The starting design was a 116-residue nanobody set against a putative bacterial acetyltransferase of colanic acid biosynthesis. Structures and binding outcomes here were all predicted by computation, and none came from an assay.

Target: MLKLFGAKLGRHVHVYPAARIWAPWNLEVGNHVGIADGVTVYNMEKIRIGDYCVISQGAHLCGGSHDYNSENFQLIAAPIILEASVWVCAEAFIAPDVKIARGAVIGARSVVTRSLPDPWTVYAGMPARKIGERVKHER

Starting nanobody: QVQLQESGGGLVQPGGSLRLSCAASGDISNIISVGWYRQSPGKQRELVATIFIGGVRVHVYSVKGRFTISRENAKNAWYLQMNSLKPEDTGVYYCHAESMRSPLSWGQGTQVTVSS

Here is the predicted structure of the unmutated complex.
């Protein structure tokens, strides 16, 4: 209960017990979303998760960093936006200021450092790159 | 816990076919996706194909049109049909299951070798 206090949640949202949400009041989640055990949501700024997203075990949504070029190492926090139907596979890492297009799949253990604009596309690697496409219907 | 057992690897000539099987047992009710990964010597394990709950399938560009992932619900088994095999497909193929609650699960791997 308390780990989600202040979050904006849609219907049929399942946040599993071992997920860690640092700032629930900065979390907005659509409908039919699963957030698995071991997920870390480090949301120094807002993190928005669209409808039908799945965040798999151990994934890390990292909404904060420090400005190494400033005199005083100021914290840089920027939003993460997952559009609808995004799958963040196990142990993937999502950097601050990243928007991921509808239907994208982020392969396990991938590192996403920049926004991923192509919908219905499979990205993987460190750093993540386009490696395939989701196929809605195969014969 | 989910236990995975791969089978079906072997030695095959270029242009040939193999069918890999992944049988799951244990706490299988929470599986949300099953994928096949491969590892060539000296390289990192890479995604080949995944089937998600609800039937959505993905295949990476290097195998699209040649490999097909499927599942047989009655047997709690997943398959990778590999056609038109090439030497660069050589490697150890791993089955991987993701779930919302259970620890991540990998099989022990099955060797696929494509050579004359």
């Amino acid at each position: 209960m308390l780990k989600l206090f202040g979050a904006k949640l849609g219907r049929h949202v399942h946040v599993y017990p071992a997920a860690r949400i640092w700032a629930p009041w900065n979390l907005e989640v659509g409908n039919h979303v699963g957030i698995a055990d071991g997920v870390t949501v480090y949301n120094m700024e807002k993190i928005r998760i669209g409808d039908y997203c799945v965040i798999s075990q151990g994934a890390h949504l990292c909404g904060g960093s420090h400005d190494y070029n400033s005199e005083n190492f100021q914290l840089i926090a920027a939003p993460i936006i997952l559009e609808a139907s995004v799958w963040v596979c196990a142990e993937a890492f999502i950097a601050p200021d990243v928007k991921i297009a509808r239907g994208a799949v982020i392969g396990a253990r991938s590192v996403v450092t920049r926004s991923l604009p192509d919908p219905w596309t499979v990205y993987a690697g460190m750093p993540a790159r386009k490696i395939g496409e989701r196929v809605k219907h195969e014969r | 816990q989910v236990q995975l057992q791969e089978s079906g690897g072997g030695l095959v000539q270029p242009g040939g076919s193999l069918r890999l099987s992944c049988a799951a047992s244990g706490d299988i009710s929470n599986i949300i996706s099953v994928g096949w990964y491969r590892q060539s010597p000296g390289k990192q394990r890479e995604l080949v194909a995944t089937i998600f709950i609800g039937g959505v399938r993905v295949h990476v560009y290097s195998v699209k049109g040649r490999f097909t992932i499927s599942r047989e619900n009655a047997k709690n088994a997943w398959y990778l049909q590999m056609n038109s095999l090439k030497p660069e497909d050589t490697g150890v193929y791993y089955c991987h299951a993701e779930s919302m609650r259970s620890p991540l699960s990998w099989g022990q791997g099955t060797q696929v070798t494509v050579s004359s």

Numbering runs sequentially along each chain, not by an antibody scheme, and residues are the nanobody's unless marked as the target's.

CDR3 lay across one part of the site, with E98 hydrogen-bonded to target S56 and the backbone of target A90, and M100 paired backbone to backbone with target D37. I32 of CDR1 and F52 of CDR2 rested on target W87. R57 and framework Y61 made backbone hydrogen bonds along the target's strand from K130 to V135. Each mutant was built on and compared with the template, the best design up to that point.

## Mutant 1: positions 56 and 104

The swaps were V56→S in CDR2 and L104→Q in CDR3. V56 had only grazed target R134 and V135, while L104 lay against target A90 and E91. Predicted affinity was much higher, and this mutant became the template.

S56 hydrogen-bonded to target R134 and rested against target K136. Q104 stayed on target A90 and added a hydrogen bond to target E91, while H59 gained a backbone bond to target E133. Polar groups probably suited these charged neighbours better than hydrocarbon did, though neither swap was tested alone.

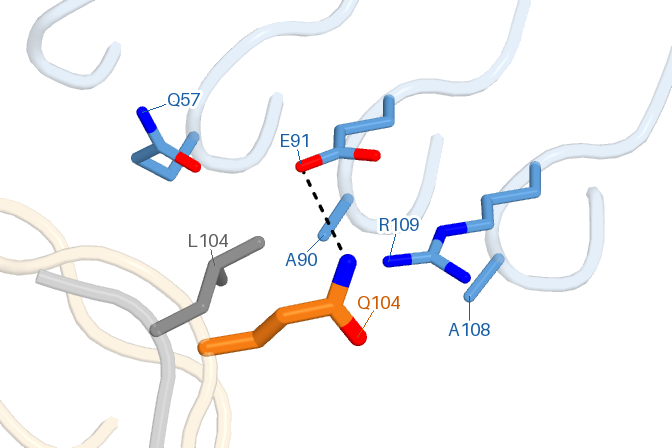
L104→Q near target A90 and E91, with the old side chain gray, the new one orange and target residues blue. Dashes in these pictures mark polar contacts in a single prediction; the description keeps to bonds found in a majority of the models.

## Mutant 2: positions 52 and 54

F52→L and G54→W both altered CDR2, where F52 had contacted target W87 and V105 and G54 had brushed target H137. The mutant was predicted to bind much worse.

L52 kept only target W87, and W54 reached target V54. S33 and T50 replaced I32 against target W87. Fitting an indole where there had been no side chain may have disturbed the local packing.

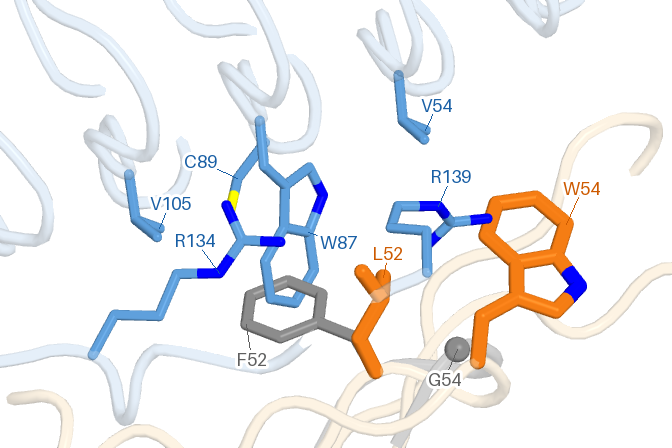
F52→L and G54→W with target V54, W87 and V105.

## Mutant 3: positions 99 and 104

S99→Q replaced a serine in faint contact with target A36, S56 and Q57. Q104→L removed the amide bonded to target E91. Predicted affinity fell.

Q99 made a backbone hydrogen bond to target Q57, and L104 lay against target Q57 and A90. Leucine cannot hydrogen-bond to a carboxylate, so the missing link to target E91 was a plausible cause.

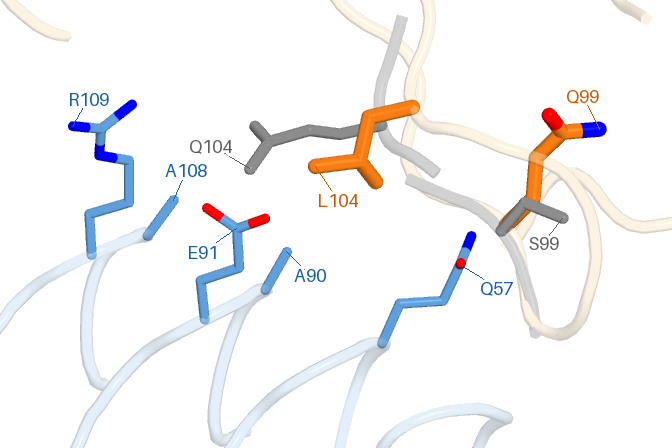
Q104→L and S99→Q near target Q57, A90 and E91.

## Mutant 4: positions 32 and 98

I32→L changed a contact with target W87. E98→K reversed the charge of a residue that hydrogen-bonded to target S56 and A90 and lay against target C89. Binding was predicted to be far worse.

The model found no reliable placement, so new contacts could not be read. Lysine cannot accept hydrogen bonds as glutamate does, which made it the likelier culprit.

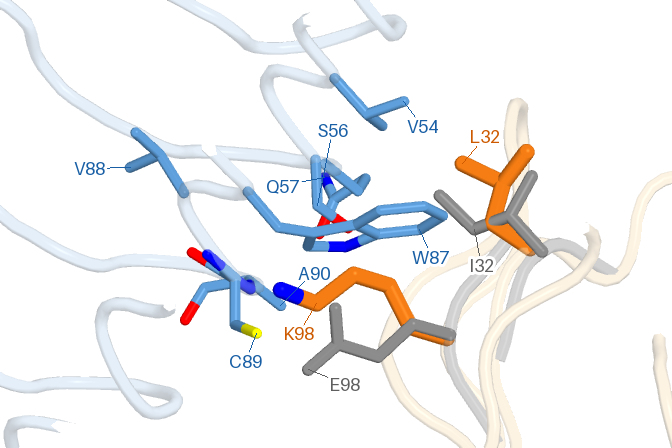
E98→K and I32→L, overlaid on the template's pose, with target S56, W87, C89 and A90.

## Mutant 5: positions 102 and 103

S102→Y and P103→A changed CDR3 residues that only skimmed target Q57. This pair was predicted to bind worse.

Both new residues stayed marginal, but Q104 lost its hydrogen bond to target E91. The effect may have been indirect, through the shape of the loop.

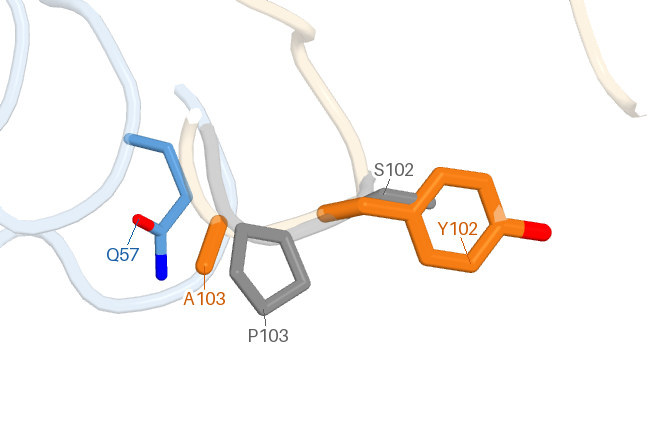
S102→Y and P103→A beside target Q57.

## Mutant 6: positions 54 and 59

G54→T added a small side chain near target H137, and H59→G stripped one from a residue backbone-bonded to target E133. Predicted affinity was about the same, and the template stayed.

T54 grazed target W87 and E138. G59 kept the backbone bond, which needs no side chain. Packing on target R134 and the salt bridge from K64 to target E133 disappeared, suggesting that neither was essential.

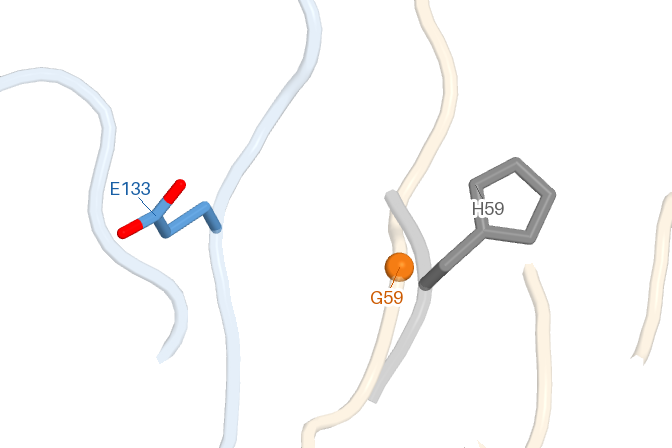
H59→G beside target E133.

## Mutant 7: positions 59 and 100

H59→R revisited the partner of target E133. M100→W enlarged a residue lying on target Y16, G34, I35 and A36. The mutant was predicted to bind better and became the template, carrying S56 and Q104 with it.

Both backbone pairings survived. R59 added contact with target V135, while W100 traded target I35 for target V54. A broad ring may have covered this largely nonpolar patch better than methionine, although the swaps' contributions could not be separated.

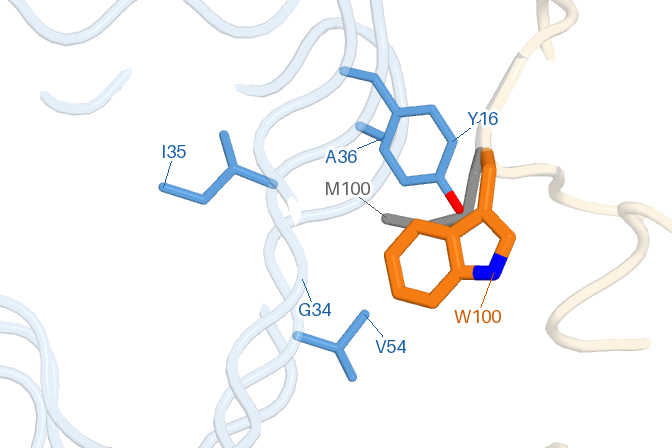
M100→W among target Y16, G34, I35, A36 and V54.

## Mutant 8: positions 59 and 102

R59→K changed the side chain on target V135, and S102→R lengthened one that hardly reached target Q57. Predicted affinity held level, so neither was kept.

K59 reproduced the arginine's contacts, as might be expected of another long, basic residue. R102 reached target D37 to no evident benefit.

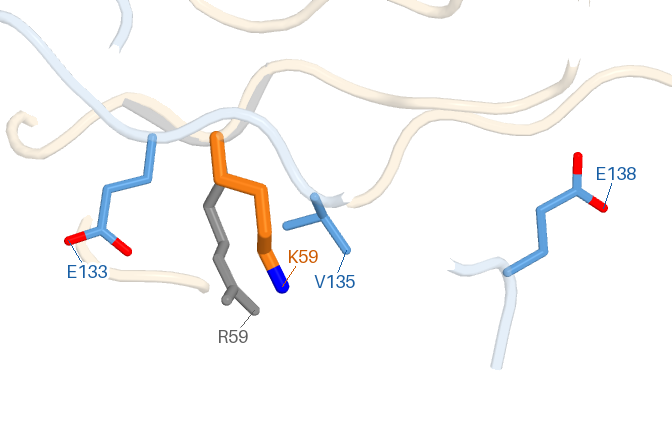
R59→K near target E133 and V135.

## Mutant 9: positions 52 and 98

F52→L shrank a residue now touching target W87, C89 and V105. E98→F put a ring in place of the carboxylate bonded to target S56 and A90. Predicted affinity dropped sharply.

No dependable pose emerged. Phenylalanine could not supply the glutamate's hydrogen bonds, but L52 had also appeared in mutant 2, so either swap might have been responsible.

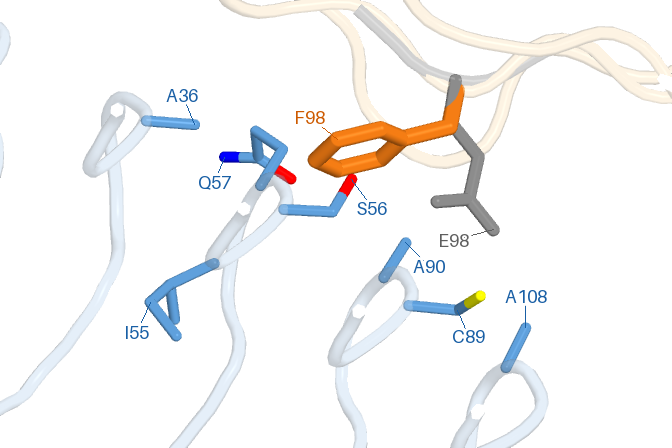
E98→F, overlaid on the template's pose, with target S56, C89 and A90.

## Mutant 10: positions 56 and 99

S56→D placed an acid where serine had met target R134 and K136. S99→A trimmed a residue loosely adjoining target A36, S56 and Q57. The mutant was predicted to bind about as well as the template, which was retained.

D56 formed a salt bridge with target R134 and a hydrogen bond to the backbone of target H137. A99 bonded through its backbone to target Q57. The cost of shedding water from a charged group may have offset the new bonds.

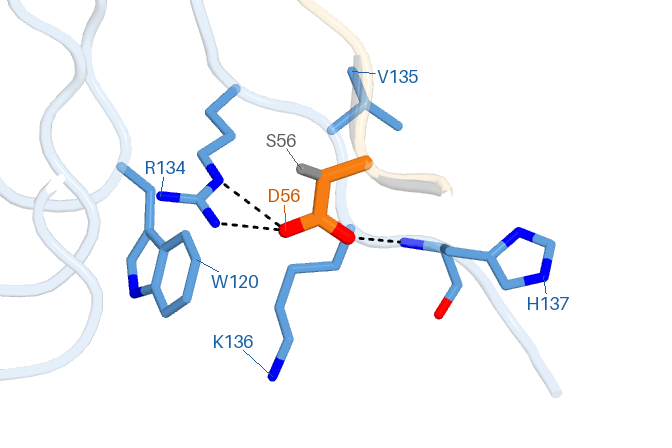
D56 from the S56→D swap with target R134, K136 and H137.

## Mutant 11: positions 52 and 59

F52→G removed the ring from target W87, C89 and V105, while R59→F introduced one at the contact with target E133 and V135. Predicted affinity hardly moved, and the template stood.

F59 preserved the arginine's contacts. G52 scarcely reached target W87, but S33 and T50 closed against it and I32 met target V54. This repacking may have compensated, although similar contacts had not rescued mutant 2.

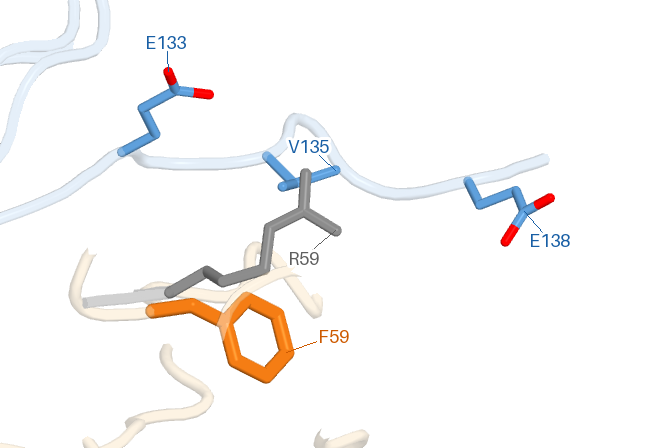
R59→F near target E133 and V135.

## Mutant 12: positions 56 and 98

S56→R changed the hydrogen-bond partner of target R134, and E98→G deleted the side chain bonded to target S56 and A90. The predicted affinity was far lower.

The nanobody shifted, and G98 merely brushed target Q57. R56 reached target W120 and V135 but brought its positive charge close to target R134 and K136. Repulsion and the loss of the glutamate's bonds probably both counted.

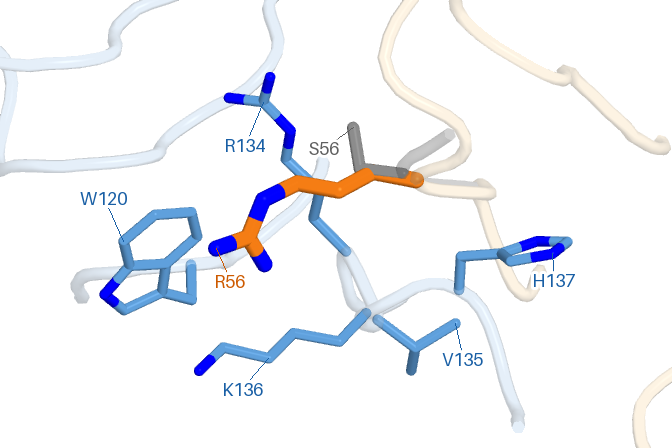
S56→R among target W120, R134, V135 and K136.

## Mutant 13: positions 52 and 101

F52→P altered the contact with target W87, C89 and V105. R101→G removed a side chain that lay on target Y16 and formed a salt bridge with target D37. This mutant was predicted to bind much worse.

Its placement was too uncertain to interpret. Proline may have distorted CDR2, and glycine may have loosened CDR3 besides forfeiting the salt bridge.

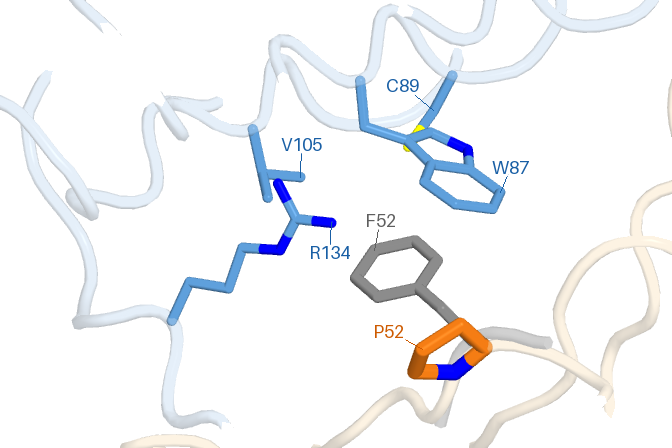
F52→P, overlaid on the template's pose, with target W87, C89 and V105.

## Mutant 14: positions 32 and 52

I32→V shortened a residue touching target S56 and W87, and F52→Y added a hydroxyl to the ring on target W87, C89 and V105. Predicted affinity was lower.

V32 lost target S56, Y52 lost target C89, and the nanobody's S56 no longer packed against target R134. Even conservative swaps seemed able to loosen this fit.

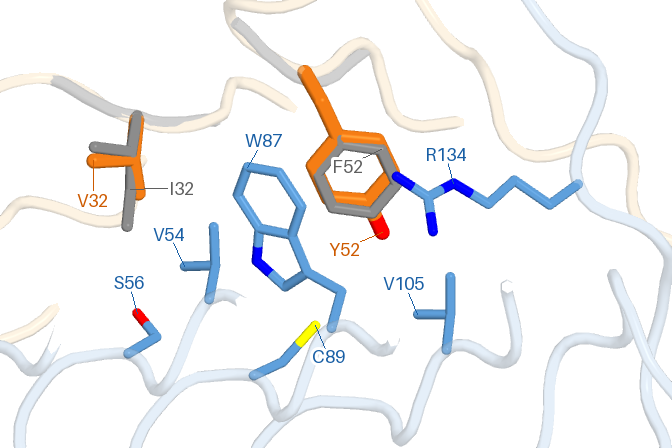
F52→Y and I32→V with target S56, W87, C89 and V105.

## Mutant 15: positions 96 and 100

H96→I replaced a residue at the fringe of target A108. W100→F reduced the ring on target Y16, G34, A36 and V54. Binding was predicted to be much the same, and the template was unchanged.

I96 made no lasting contact, while F100 kept all the tryptophan's partners. The smaller aromatic ring apparently sufficed.

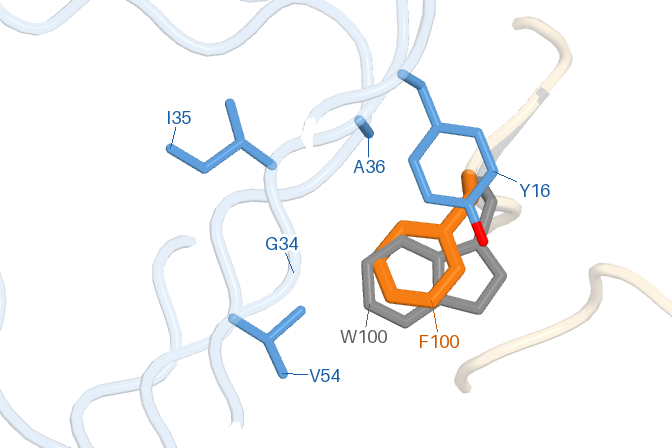
W100→F among target Y16, G34, A36 and V54.

## Mutant 16: positions 103 and 104

P103→R changed a residue just within reach of target Q57, and Q104→R changed the partner of target A90 and E91. Predicted affinity was similar, so both swaps were dropped.

R103 remained peripheral. R104 formed a salt bridge with target E91 and a backbone bond to target Q57, but also approached target R109. Attraction and repulsion may have cancelled.

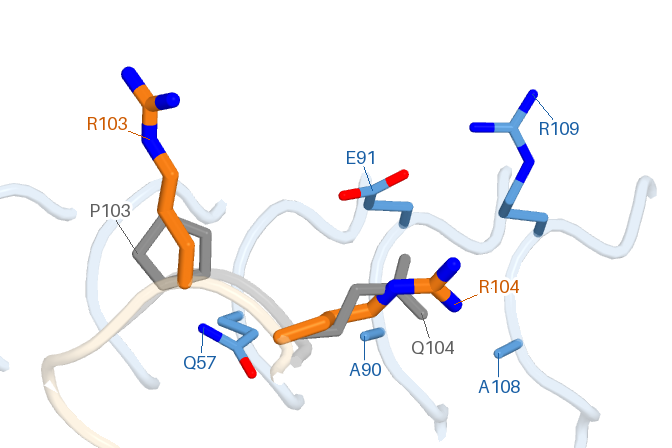
Q104→R and P103→R near target Q57, E91 and R109.

## Mutant 17: positions 56 and 59

S56→P removed the hydroxyl beside target R134 and K136, and R59→H restored the original residue where arginine had lain on target V135. The result was a lower predicted affinity.

P56 made only glancing contacts, with no hydrogen bond to target R134. H59 kept its backbone pairing but lost target V135. Either loss could have contributed.

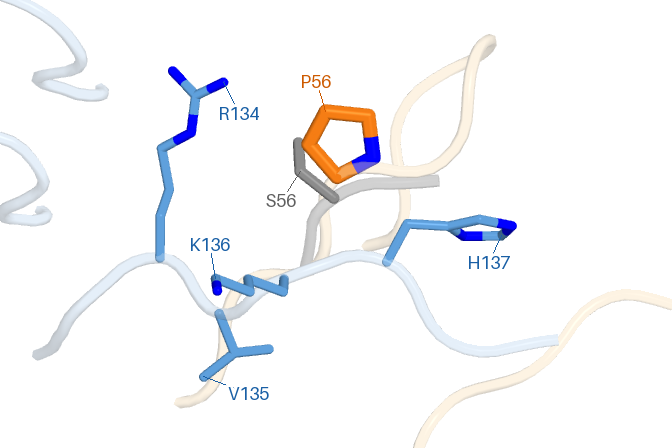
S56→P beside target R134, V135, K136 and H137.

## Mutant 18: positions 52 and 57

F52→W enlarged the ring on target W87, C89 and V105. R57→Q changed a residue that paired with the backbone of target V135 and touched target E138. The mutant was predicted to bind worse.

W52 contacted target V54 and W87 but missed target C89 and V105, and I32 left target W87. Q57 retained the backbone bond without reaching target E138. The indole may have crowded I32, though the lost arginine could also have mattered.

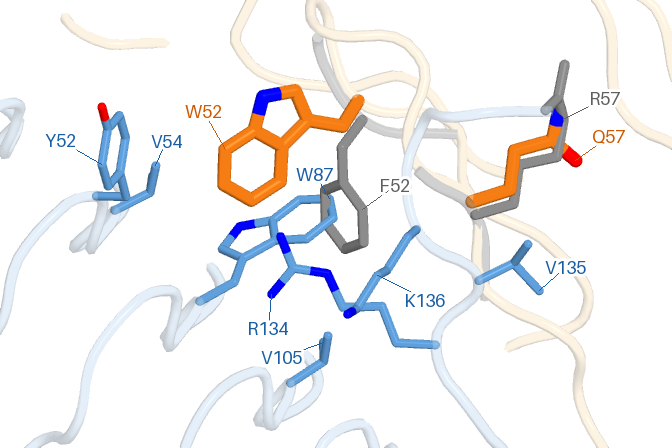
F52→W and R57→Q with target V54, W87, V105 and V135.

## What the predictions favor

Mutant 7 was the best design overall, carrying V56→S, H59→R, M100→W and L104→Q. Its modelled interface was confident, and its predicted affinity was much higher than the starting design's.

Final nanobody: QVQLQESGGGLVQPGGSLRLSCAASGDISNIISVGWYRQSPGKQRELVATIFIGGSRVRVYSVKGRFTISRENAKNAWYLQMNSLKPEDTGVYYCHAESWRSPQSWGQGTQVTVSS

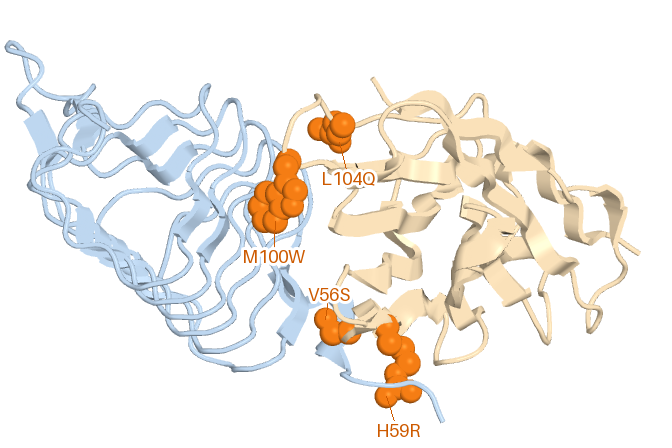
The final complex, with the target pale blue, the nanobody pale orange and the changed side chains as orange spheres.

Because swaps came in pairs, preferences at single positions remain inferences. In CDR3, the predictions favor glutamate at 98 for target S56 and A90, an aromatic ring at 100 over target Y16 and V54, and a hydrogen-bond donor at 104 for target E91. They also support keeping R101 against target D37.

Along the target's strand from K130 to V135, they favor preserving the backbone bonds from positions 57, 59 and 61. Arginine, lysine and phenylalanine all served at 59, each reaching target V135. Position 56 suited a small polar or acidic residue facing target R134. Around target W87, I32 with F52 was the safest combination, although glycine at 52 was tolerated alongside F59.

The predictions argue against replacing E98, since every mutant that did so fared far worse. They also discourage positive charge or proline at 56, great bulk at 54, and leucine, proline or larger rings at 52.